A nanobody against a bacterial GYD family protein

The target was a bacterial GYD family protein with this sequence: MPIYASFLKTTAEGNKDIRKSRERFEHGKKNVEQAGGKILSAYYIVSRGEYLIVAEFPNEDSRVKSMVNTLQHGTVSYEVYKALPVDEFFNLVEK

The starting nanobody, numbered sequentially along its chain, was: EVQLVESGGGLVQPGGSLRLSCTTSTSSIIGYILGWYRQAPGKQRELVATILSDQRAIYADSMKGRFTISRDNARNTVFLEMNNLTTEDTAVYYCNAIRMRGNRVLGVYWGQGTQVTVSS

Backbone model:
């Protein structure tokens, strides 16, 4: 299953009610799961004020579906990159 | 700032069809992900369909086969063709645009909504 690294930063609108951060995270996790994905790891990058979410999805379309559902509330900005586990990358370049 | 204006909603009998249109104020919708969402009374807003700049359409599972999203890049317009409508399709339908630059979302824009009512 393809893996994606996503960087999510709270917008000014989201900062109006930062105390709902857990609720918003759980809603985003539900969106990932409903699209057939799974969050592999999640971190808050303190110095940048943003989340790093690593998740897997069945395909790119599932990831897009999850993303547009997450974006509809206007509380986060979004930047996404396809990622490989490092061992997969090593196997590719060693061939 | 991008403005979105929906049209084509209205009252229709079960089994009927409607075509929704959404015109954008931008000079080009290249680089935008466009979509339709709906919200029935007392329910959360839900994705209906989204369409990428390369014309690839993605539908919510419950909408497959009855609804078709399309985009006309020359007219900066996105459409939703809705067929075989039932009373469960009654909702306000919202147009959405997501401005992309590469992997980054630059903005998310919504229209005001258009009412679709399916009733005998």
């Amino acid at each position: 299953m393809p893996i994606y690294a996503s960087f999510l930063k709270t917008t000014a609108e989201g900062n109006k009610d930062i105390r709902k951060s857990r609720e918003r995270f759980e809603h985003g996790k539900k969106n990932v799961e409903q699209a057939g994905g799974k969050i592999l790891s999640a971190y808050y990058i303190v110095s940048r004020g943003e989340y790093l979410i690593v998740a897997e999805f069945p395909n790119e379309d599932s990831r897009v579906k999850s993303m547009v559902n997450t974006l509809q509330h206007g509380t986060v900005s979004y930047e996404v990159y396809k990622a490989l586990p490092v061992d997969e990358f090593f196997n590719l370049v060693e061939k | 700032e991008v403005q979105l204006v929906e049209s084509g909603g209205g009252l229709v009998q079960p089994g009927g069809s409607l075509r929704l249109s959404c015109t954008t104020s931008t000079s080009s919708i290249i680089g935008y992900i466009l979509g339709w969402y709906r919200q029935a009374p007392g329910k959360q807003r839900e994705l209906v369909a989204t369409i990428l700049s390369d014309q690839r359409a993605i539908y919510a599972d419950s909408m497959k086969g009855r609804f078709t999203i399309s985009r006309d890049n020359a007219r900066n317009t996105v459409f939703l063709e809705m067929n075989n409508l039932t009373t469960e399709d009654t909702a306000v339908y919202y147009c959405n645009a997501i401005r992309m630059r590469g992997n980054r979302v630059l903005g998310v824009y919504w229209g005001q909504g258009t009412q679709v009512t399916v009733s005998s």

Nothing was measured at the bench; all structures and outcomes here are computed predictions.

The first design put lysine in place of the binder's Leu52, a CDR2 residue that grazed the target's Val64, and leucine in place of Ile98, a CDR3 residue resting on the target's Val68 and Leu71. The predicted effect was strongly negative. Lys52 made little contact, Leu98 lost Leu71, and the binder's framework Arg45 lost its hydrogen bond to the backbone of the target's Gln72. Leucine's different branching may have suited this hydrophobic patch less well.

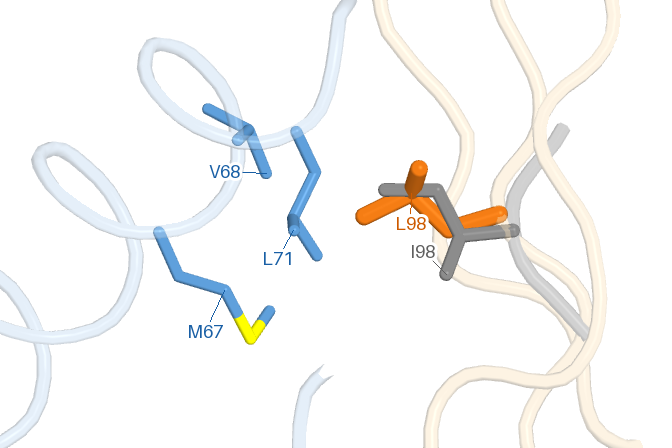
Leucine in place of Ile98 beside Met67, Val68 and Leu71, with the old side chain gray, the new one orange and target residues blue. These views use one predicted model apiece and draw its polar contacts as dashes; only those that persist from model to model count as bonds in the text.

Again from the starting nanobody, the next design combined leucine in place of Ile98 with threonine in place of Ile33, a CDR1 residue lightly touching the target's Met67 and Val68. The effect was negative. Thr33 had no lasting contact, Leu98 only skimmed the helix, and the binder's Arg45 and Val108 lost contacts too. Thinner hydrophobic cover was a plausible cause.

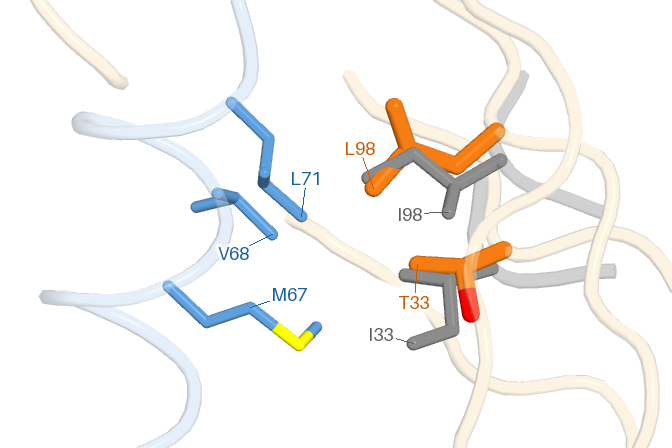
Leucine in place of Ile98 and threonine in place of Ile33, with the target's Met67, Val68 and Leu71.

Tyrosine then went in place of both Arg56, which formed a salt bridge from CDR2 to the target's Asp61, and Asn103, which paired backbone to backbone with the target's Val80 and lay against Val80 and Tyr81. This had a large negative effect. Tyr56 hydrogen-bonded to the target's Asp61, but Tyr103 lay on Glu79 without the backbone pairing. The binder shifted, and its Leu47 and Ile98 left the target's Val68, losses that new packing elsewhere apparently did not offset.

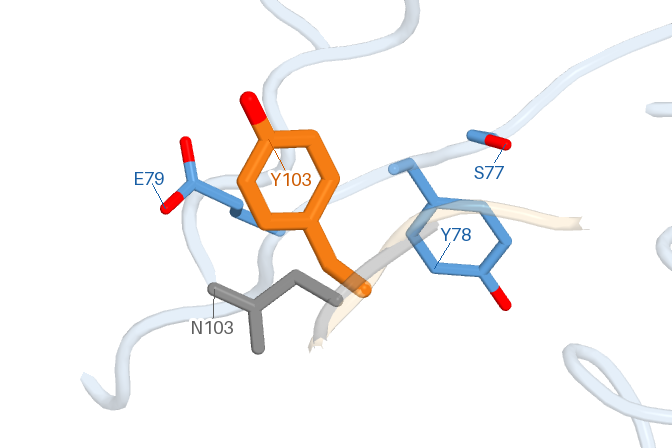
Tyrosine in place of Asn103 near the target's Ser77, Tyr78 and Glu79, with the old binder laid onto the new pose.

Another design had arginine in place of Leu52, near the target's Val64, and leucine in place of Val105, which touched the target's Leu71 and Tyr78 and paired with the Tyr78 backbone. The prediction moved in the negative direction. Leu105 kept those contacts and Arg52 gained a salt bridge to the target's Glu60. However, the binder's Arg45 lost its hydrogen bonds to the target's Gln72, which may have outweighed the gain.

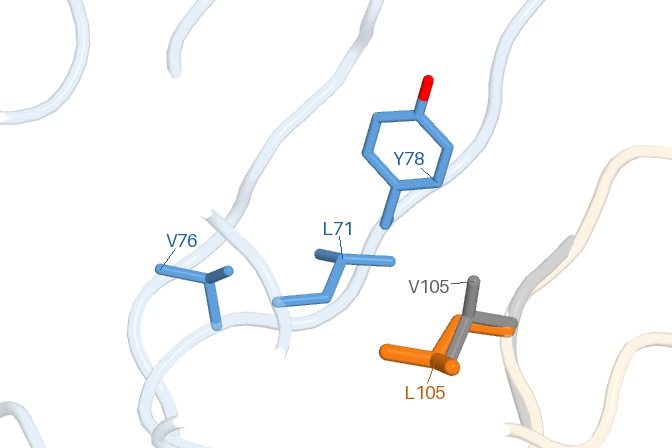
Leucine in place of Val105, with the target's Leu71, Val76 and Tyr78.

Tyrosine in place of Arg104, the salt-bridge partner of the target's Glu79, was tried with methionine in place of Val105, beside the target's Leu71 and Tyr78. The result was strongly negative. Tyr104 still lay against Glu79 but offered no complementary charge, a likely cost. Met105 kept the backbone pairing while its side chain traded Tyr78 for Ser77.

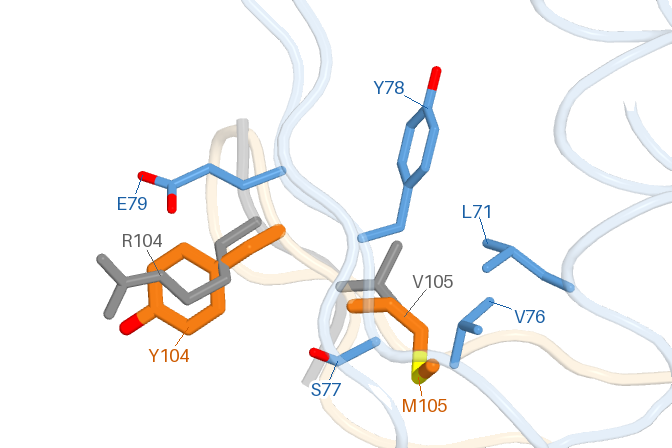
Methionine in place of Val105 and tyrosine in place of Arg104, with the target's Leu71 and Val76 through Glu79.

Next came isoleucine in place of Leu52, at the edge of the target's Val64, and lysine in place of Arg56, opposite the target's Asp61. Their predicted effect was sharply negative. Ile52 sat more closely on Val64 and Lys56 preserved the salt bridge, so the contacts did not explain the decline.

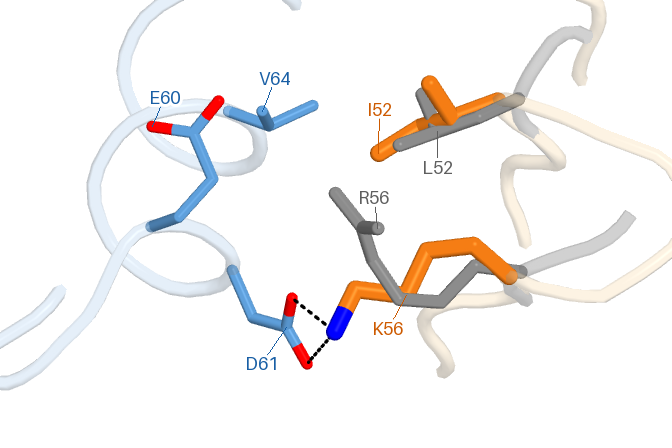
Lysine in place of Arg56 and isoleucine in place of Leu52, with the target's Glu60, Asp61 and Val64.

Leucine in place of Ile98, over the target's Val68 and Leu71, was then paired with arginine in place of Asn103, the backbone partner of the target's Val80. A large negative effect followed. Leu98 held both contacts this time, but Arg103 touched Val80 and Tyr81 without the backbone bond, and the binder's Val108 left the target's Leu71. Looser pairing with the target's strand probably contributed.

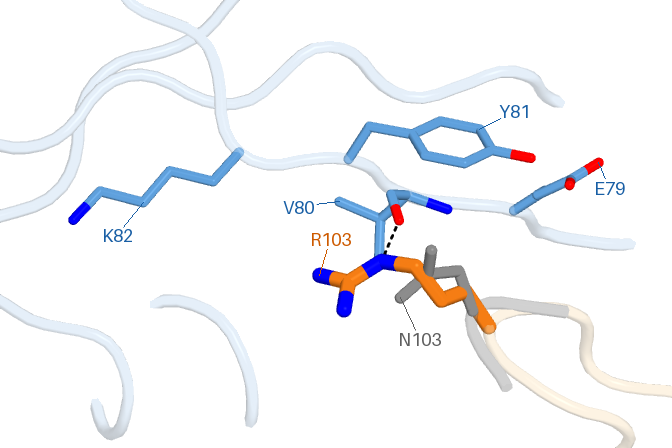
Arginine in place of Asn103, with the target's Glu79, Val80, Tyr81 and Lys82.

The following design placed alanine in place of Leu52, which brushed the target's Val64, and glutamate in place of Leu106, a CDR3 residue with no regular target contact. The effect was negative. Neither new residue engaged the target and the remaining interface held, leaving no clear explanation.

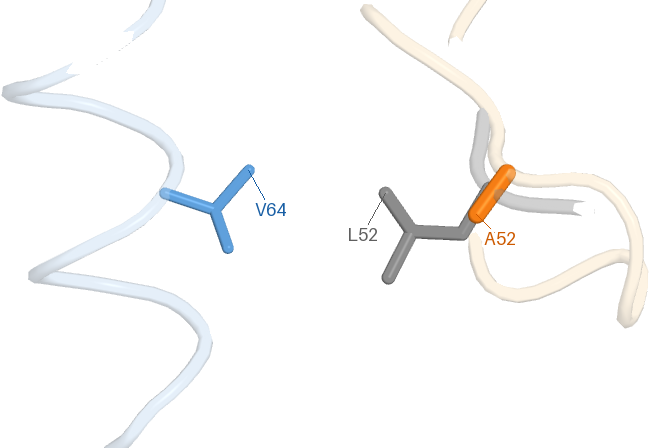
Alanine in place of Leu52, with the target's Val64.

Arginine in place of Tyr59, whose backbone hydrogen-bonded to the target's Lys65, was combined with aspartate in place of Ile98, on the target's Val68 and Leu71. The predicted effect was severely negative, and the binder could no longer be placed reliably. Aspartate was the likelier cause, since burying a charge against hydrophobic side chains is costly.

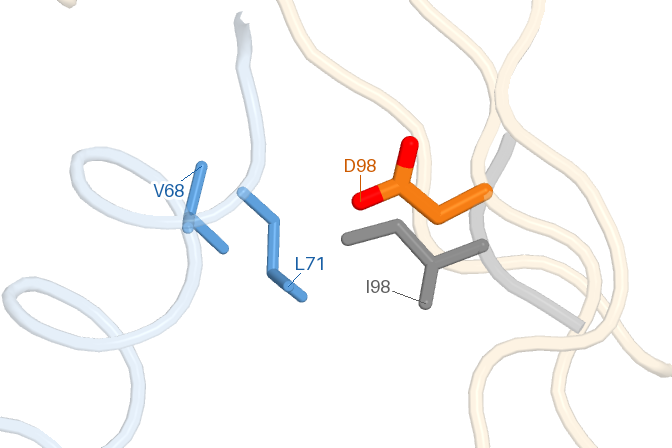
Aspartate in place of Ile98, with the target's Val68 and Leu71.

Arginine in place of Tyr59, by the target's Lys65, was also tried with glycine in place of Val105, by the target's Leu71 and Tyr78. This pair had a negative effect. Both positions kept their backbone bonds, but glycine had no side chain to cover Leu71 and Tyr78, probably a real loss. The complex survived with Arg59, strengthening the case against Asp98.

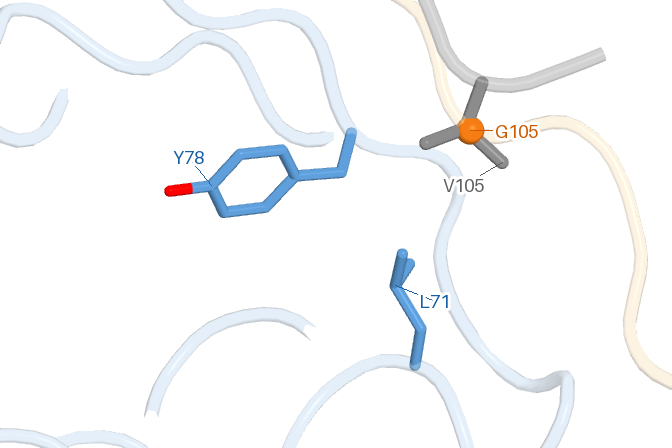
Glycine in place of Val105, with the target's Leu71 and Tyr78.

The next design had histidine in place of Arg56, the partner of the target's Asp61, and threonine in place of Val105, against the target's Leu71 and Tyr78. The predicted effect was positive, and both edits were carried forward in the best design so far. His56 lay against the target's Asp61 and hydrogen-bonded to it. Thr105 retained Leu71 and the backbone pairing while adding a side-chain hydrogen bond to the Tyr78 backbone, and the binder's Asn103 gained a similar bond to the target's Val80. Threonine has roughly valine's shape, and its hydroxyl probably suited the exposed strand edge, although the two edits could not be credited separately.

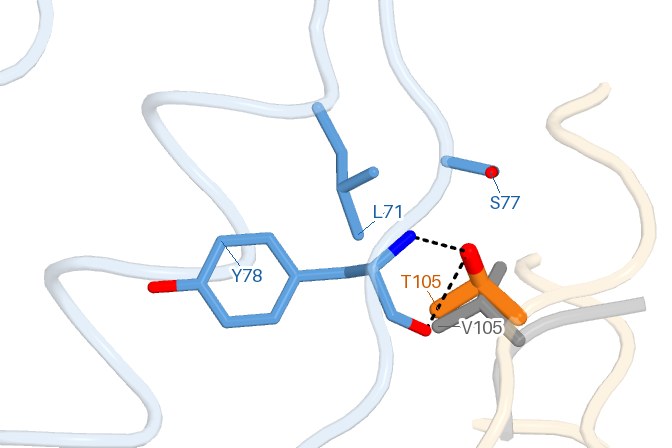
Threonine in place of Val105, with the target's Leu71, Ser77 and Tyr78.

On that background, tryptophan went in place of Tyr59, bonded to the target's Lys65, and tyrosine in place of Asn103, bonded to the target's Val80. The outcome was negative. The backbone bonds at both positions survived, but Tyr103 lost asparagine's side-chain bond and packing with Val80, keeping a contact with Tyr81. A small amide seemed to fit better than a ring.

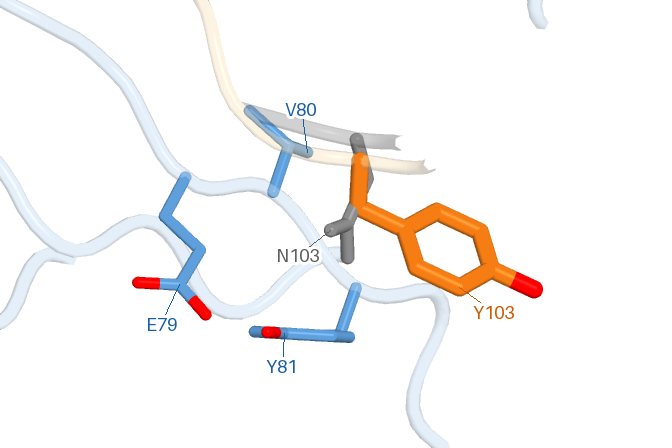
Tyrosine in place of Asn103, with the target's Glu79, Val80 and Tyr81.

Leucine in place of Ile33, which skimmed the target's Met67 and Val68, came with asparagine in place of Leu52, which skimmed the target's Val64. These edits had a positive effect and joined His56 and Thr105 in the best design so far. Leu33 now reached lightly to Val64 as well, while Asn52 had no persistent contact. Leucine may have covered the helix more evenly, but such faint contacts explained little.

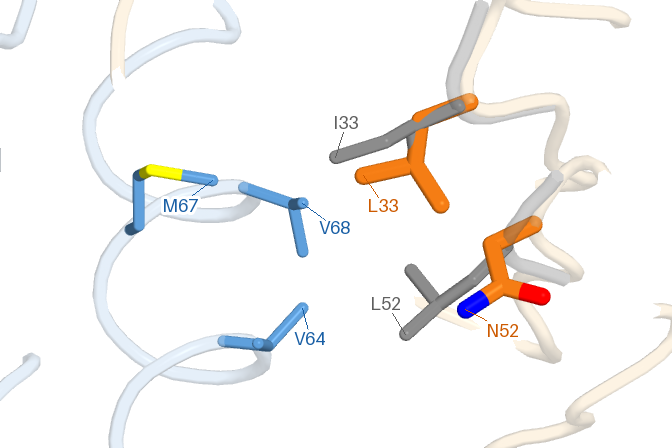
Leucine in place of Ile33 and asparagine in place of Leu52, with the target's Val64, Met67 and Val68.

From there, serine went in place of Thr50, a CDR2 residue without steady target contact, and valine in place of Thr105, which now touched the target's Met67 and bonded to the Tyr78 backbone. The predicted effect was strongly negative. Ser50 remained out of contact, and Val105 returned to Leu71 and Tyr78 with its backbone pairing intact. The missing hydroxyl bond was the most visible likely cost.

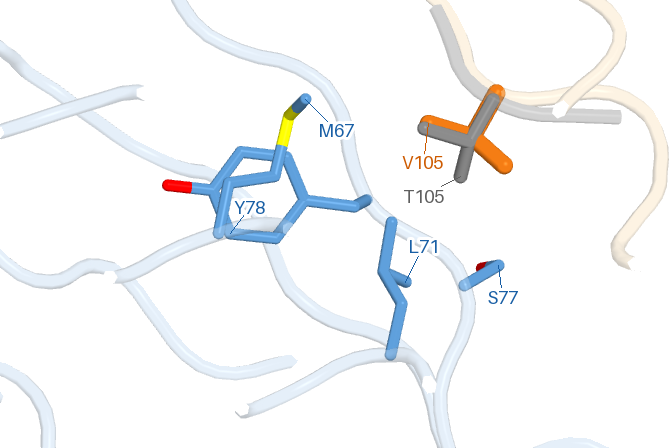
Valine in place of Thr105, with the target's Met67, Leu71, Ser77 and Tyr78.

Isoleucine was then put in place of both Leu33, lightly touching the target's helix, and His56, bonded to the target's Asp61. The effect was heavily negative, with no dependable binding position predicted. Ile33 had been tolerated in earlier designs, so suspicion fell on Ile56, which could not hydrogen-bond to a carboxylate.

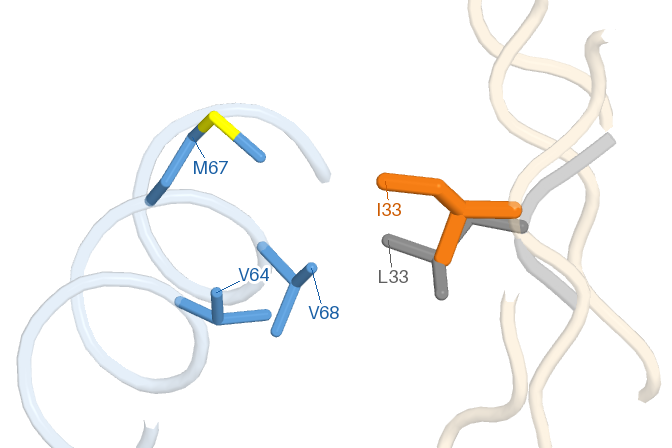
Isoleucine in place of Leu33, with the target's Val64, Met67 and Val68.

Another design used serine in place of both Arg104, paired with the target's Glu79, and Thr105, bonded to the target's Tyr78. It had a negative effect. Ser105 preserved the hydroxyl and backbone bonds and touched Leu71, whereas Ser104 hardly reached the target. The lost salt bridge was the likelier reason, though threonine's methyl group may also have mattered.

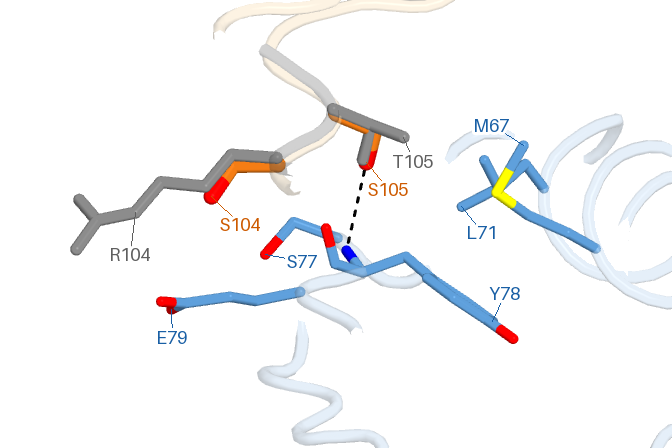
Serine in place of both Thr105 and Arg104, with the target's Met67, Leu71 and Ser77 through Glu79.

Leucine in place of Ile58, a CDR2 residue lying across the target's Asp61, Val64 and Lys65, accompanied aspartate in place of Asn103, at the target's Val80. The prediction turned strongly negative. Leu58 kept the same neighbors, while Asp103 kept the backbone pairing but lost the side-chain bond. Aspartate lacks asparagine's hydrogen-bond donor, and its charge may also have been unwelcome near the target's Glu79.

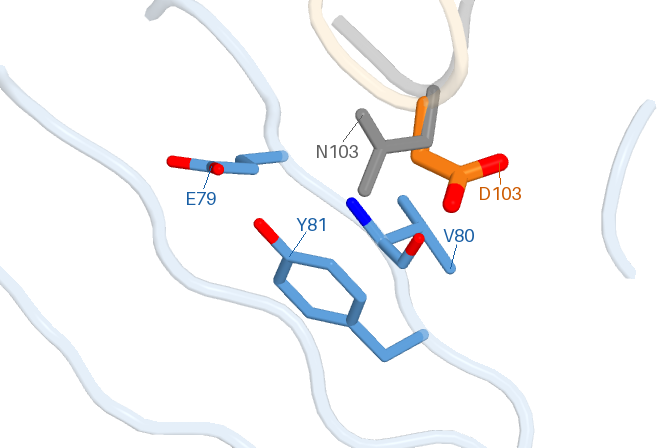
Aspartate in place of Asn103, with the target's Glu79, Val80 and Tyr81.

Valine in place of Thr105, at the target's Met67 and Tyr78, was also combined with isoleucine in place of Val108, a CDR3 residue on the target's Leu71. The negative effect was large. Ile108 still touched Leu71, but the side-chain bonds from binder positions 103 and 105 to the target's strand both disappeared. This again suggested that the hydroxyl mattered, though valine was never restored alone.

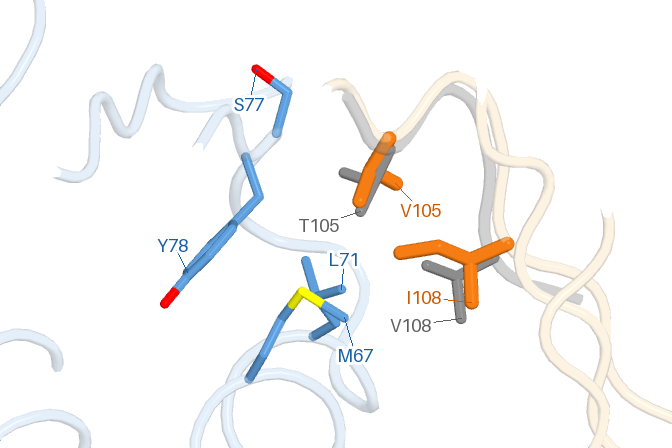
Valine in place of Thr105 and isoleucine in place of Val108, with the target's Met67, Leu71, Ser77 and Tyr78.

The best design overall carried Leu33, Asn52, His56 and Thr105. It was predicted to be far better than the starting nanobody, with a confidently modelled interface, and had this sequence: EVQLVESGGGLVQPGGSLRLSCTTSTSSIIGYLLGWYRQAPGKQRELVATINSDQHAIYADSMKGRFTISRDNARNTVFLEMNNLTTEDTAVYYCNAIRMRGNRTLGVYWGQGTQVTVSS

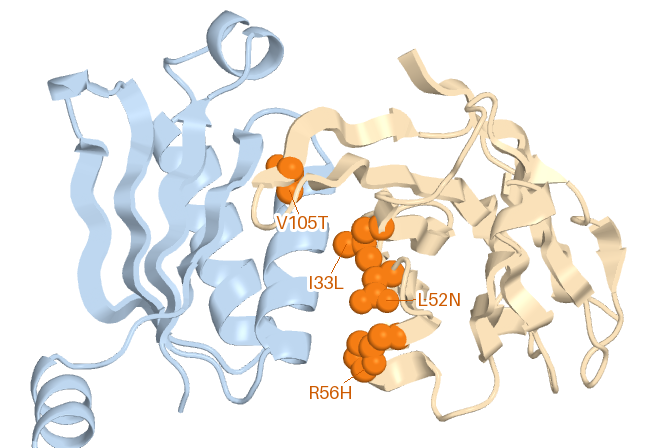
The final complex, with the target pale blue, the binder pale orange and side chains that differ from the start as orange spheres.

The predictions favored a binder that gripped the target's helix and its neighboring strand together. Along the strand, they favored Asn103 and Thr105, small polar residues bonding through both backbone and side chain to the target's Val80 and Tyr78, with Arg104 between them meeting the charge of the target's Glu79. On the helix, they favored hydrophobic Leu47, Ile58, Ile98 and Val108 over the target's Val64, Val68 and Leu71, and the hydrogen-bonding ring of His56 at the target's Asp61. Leu33 and Asn52 were favored as a pair at the margin.

The rest of the modelled grip came from the binder's Tyr37, Arg45 and Trp110 around the target's Gln72, and from its Tyr59 backbone and its own Asp61 at the target's Lys65. Since edits always came in pairs, individual preferences remained inferences. The predictions disfavored designs with aspartate or leucine at binder position 98, isoleucine at 56, a bulky or acidic residue at 103, no positive charge at 104, or no hydroxyl at 105.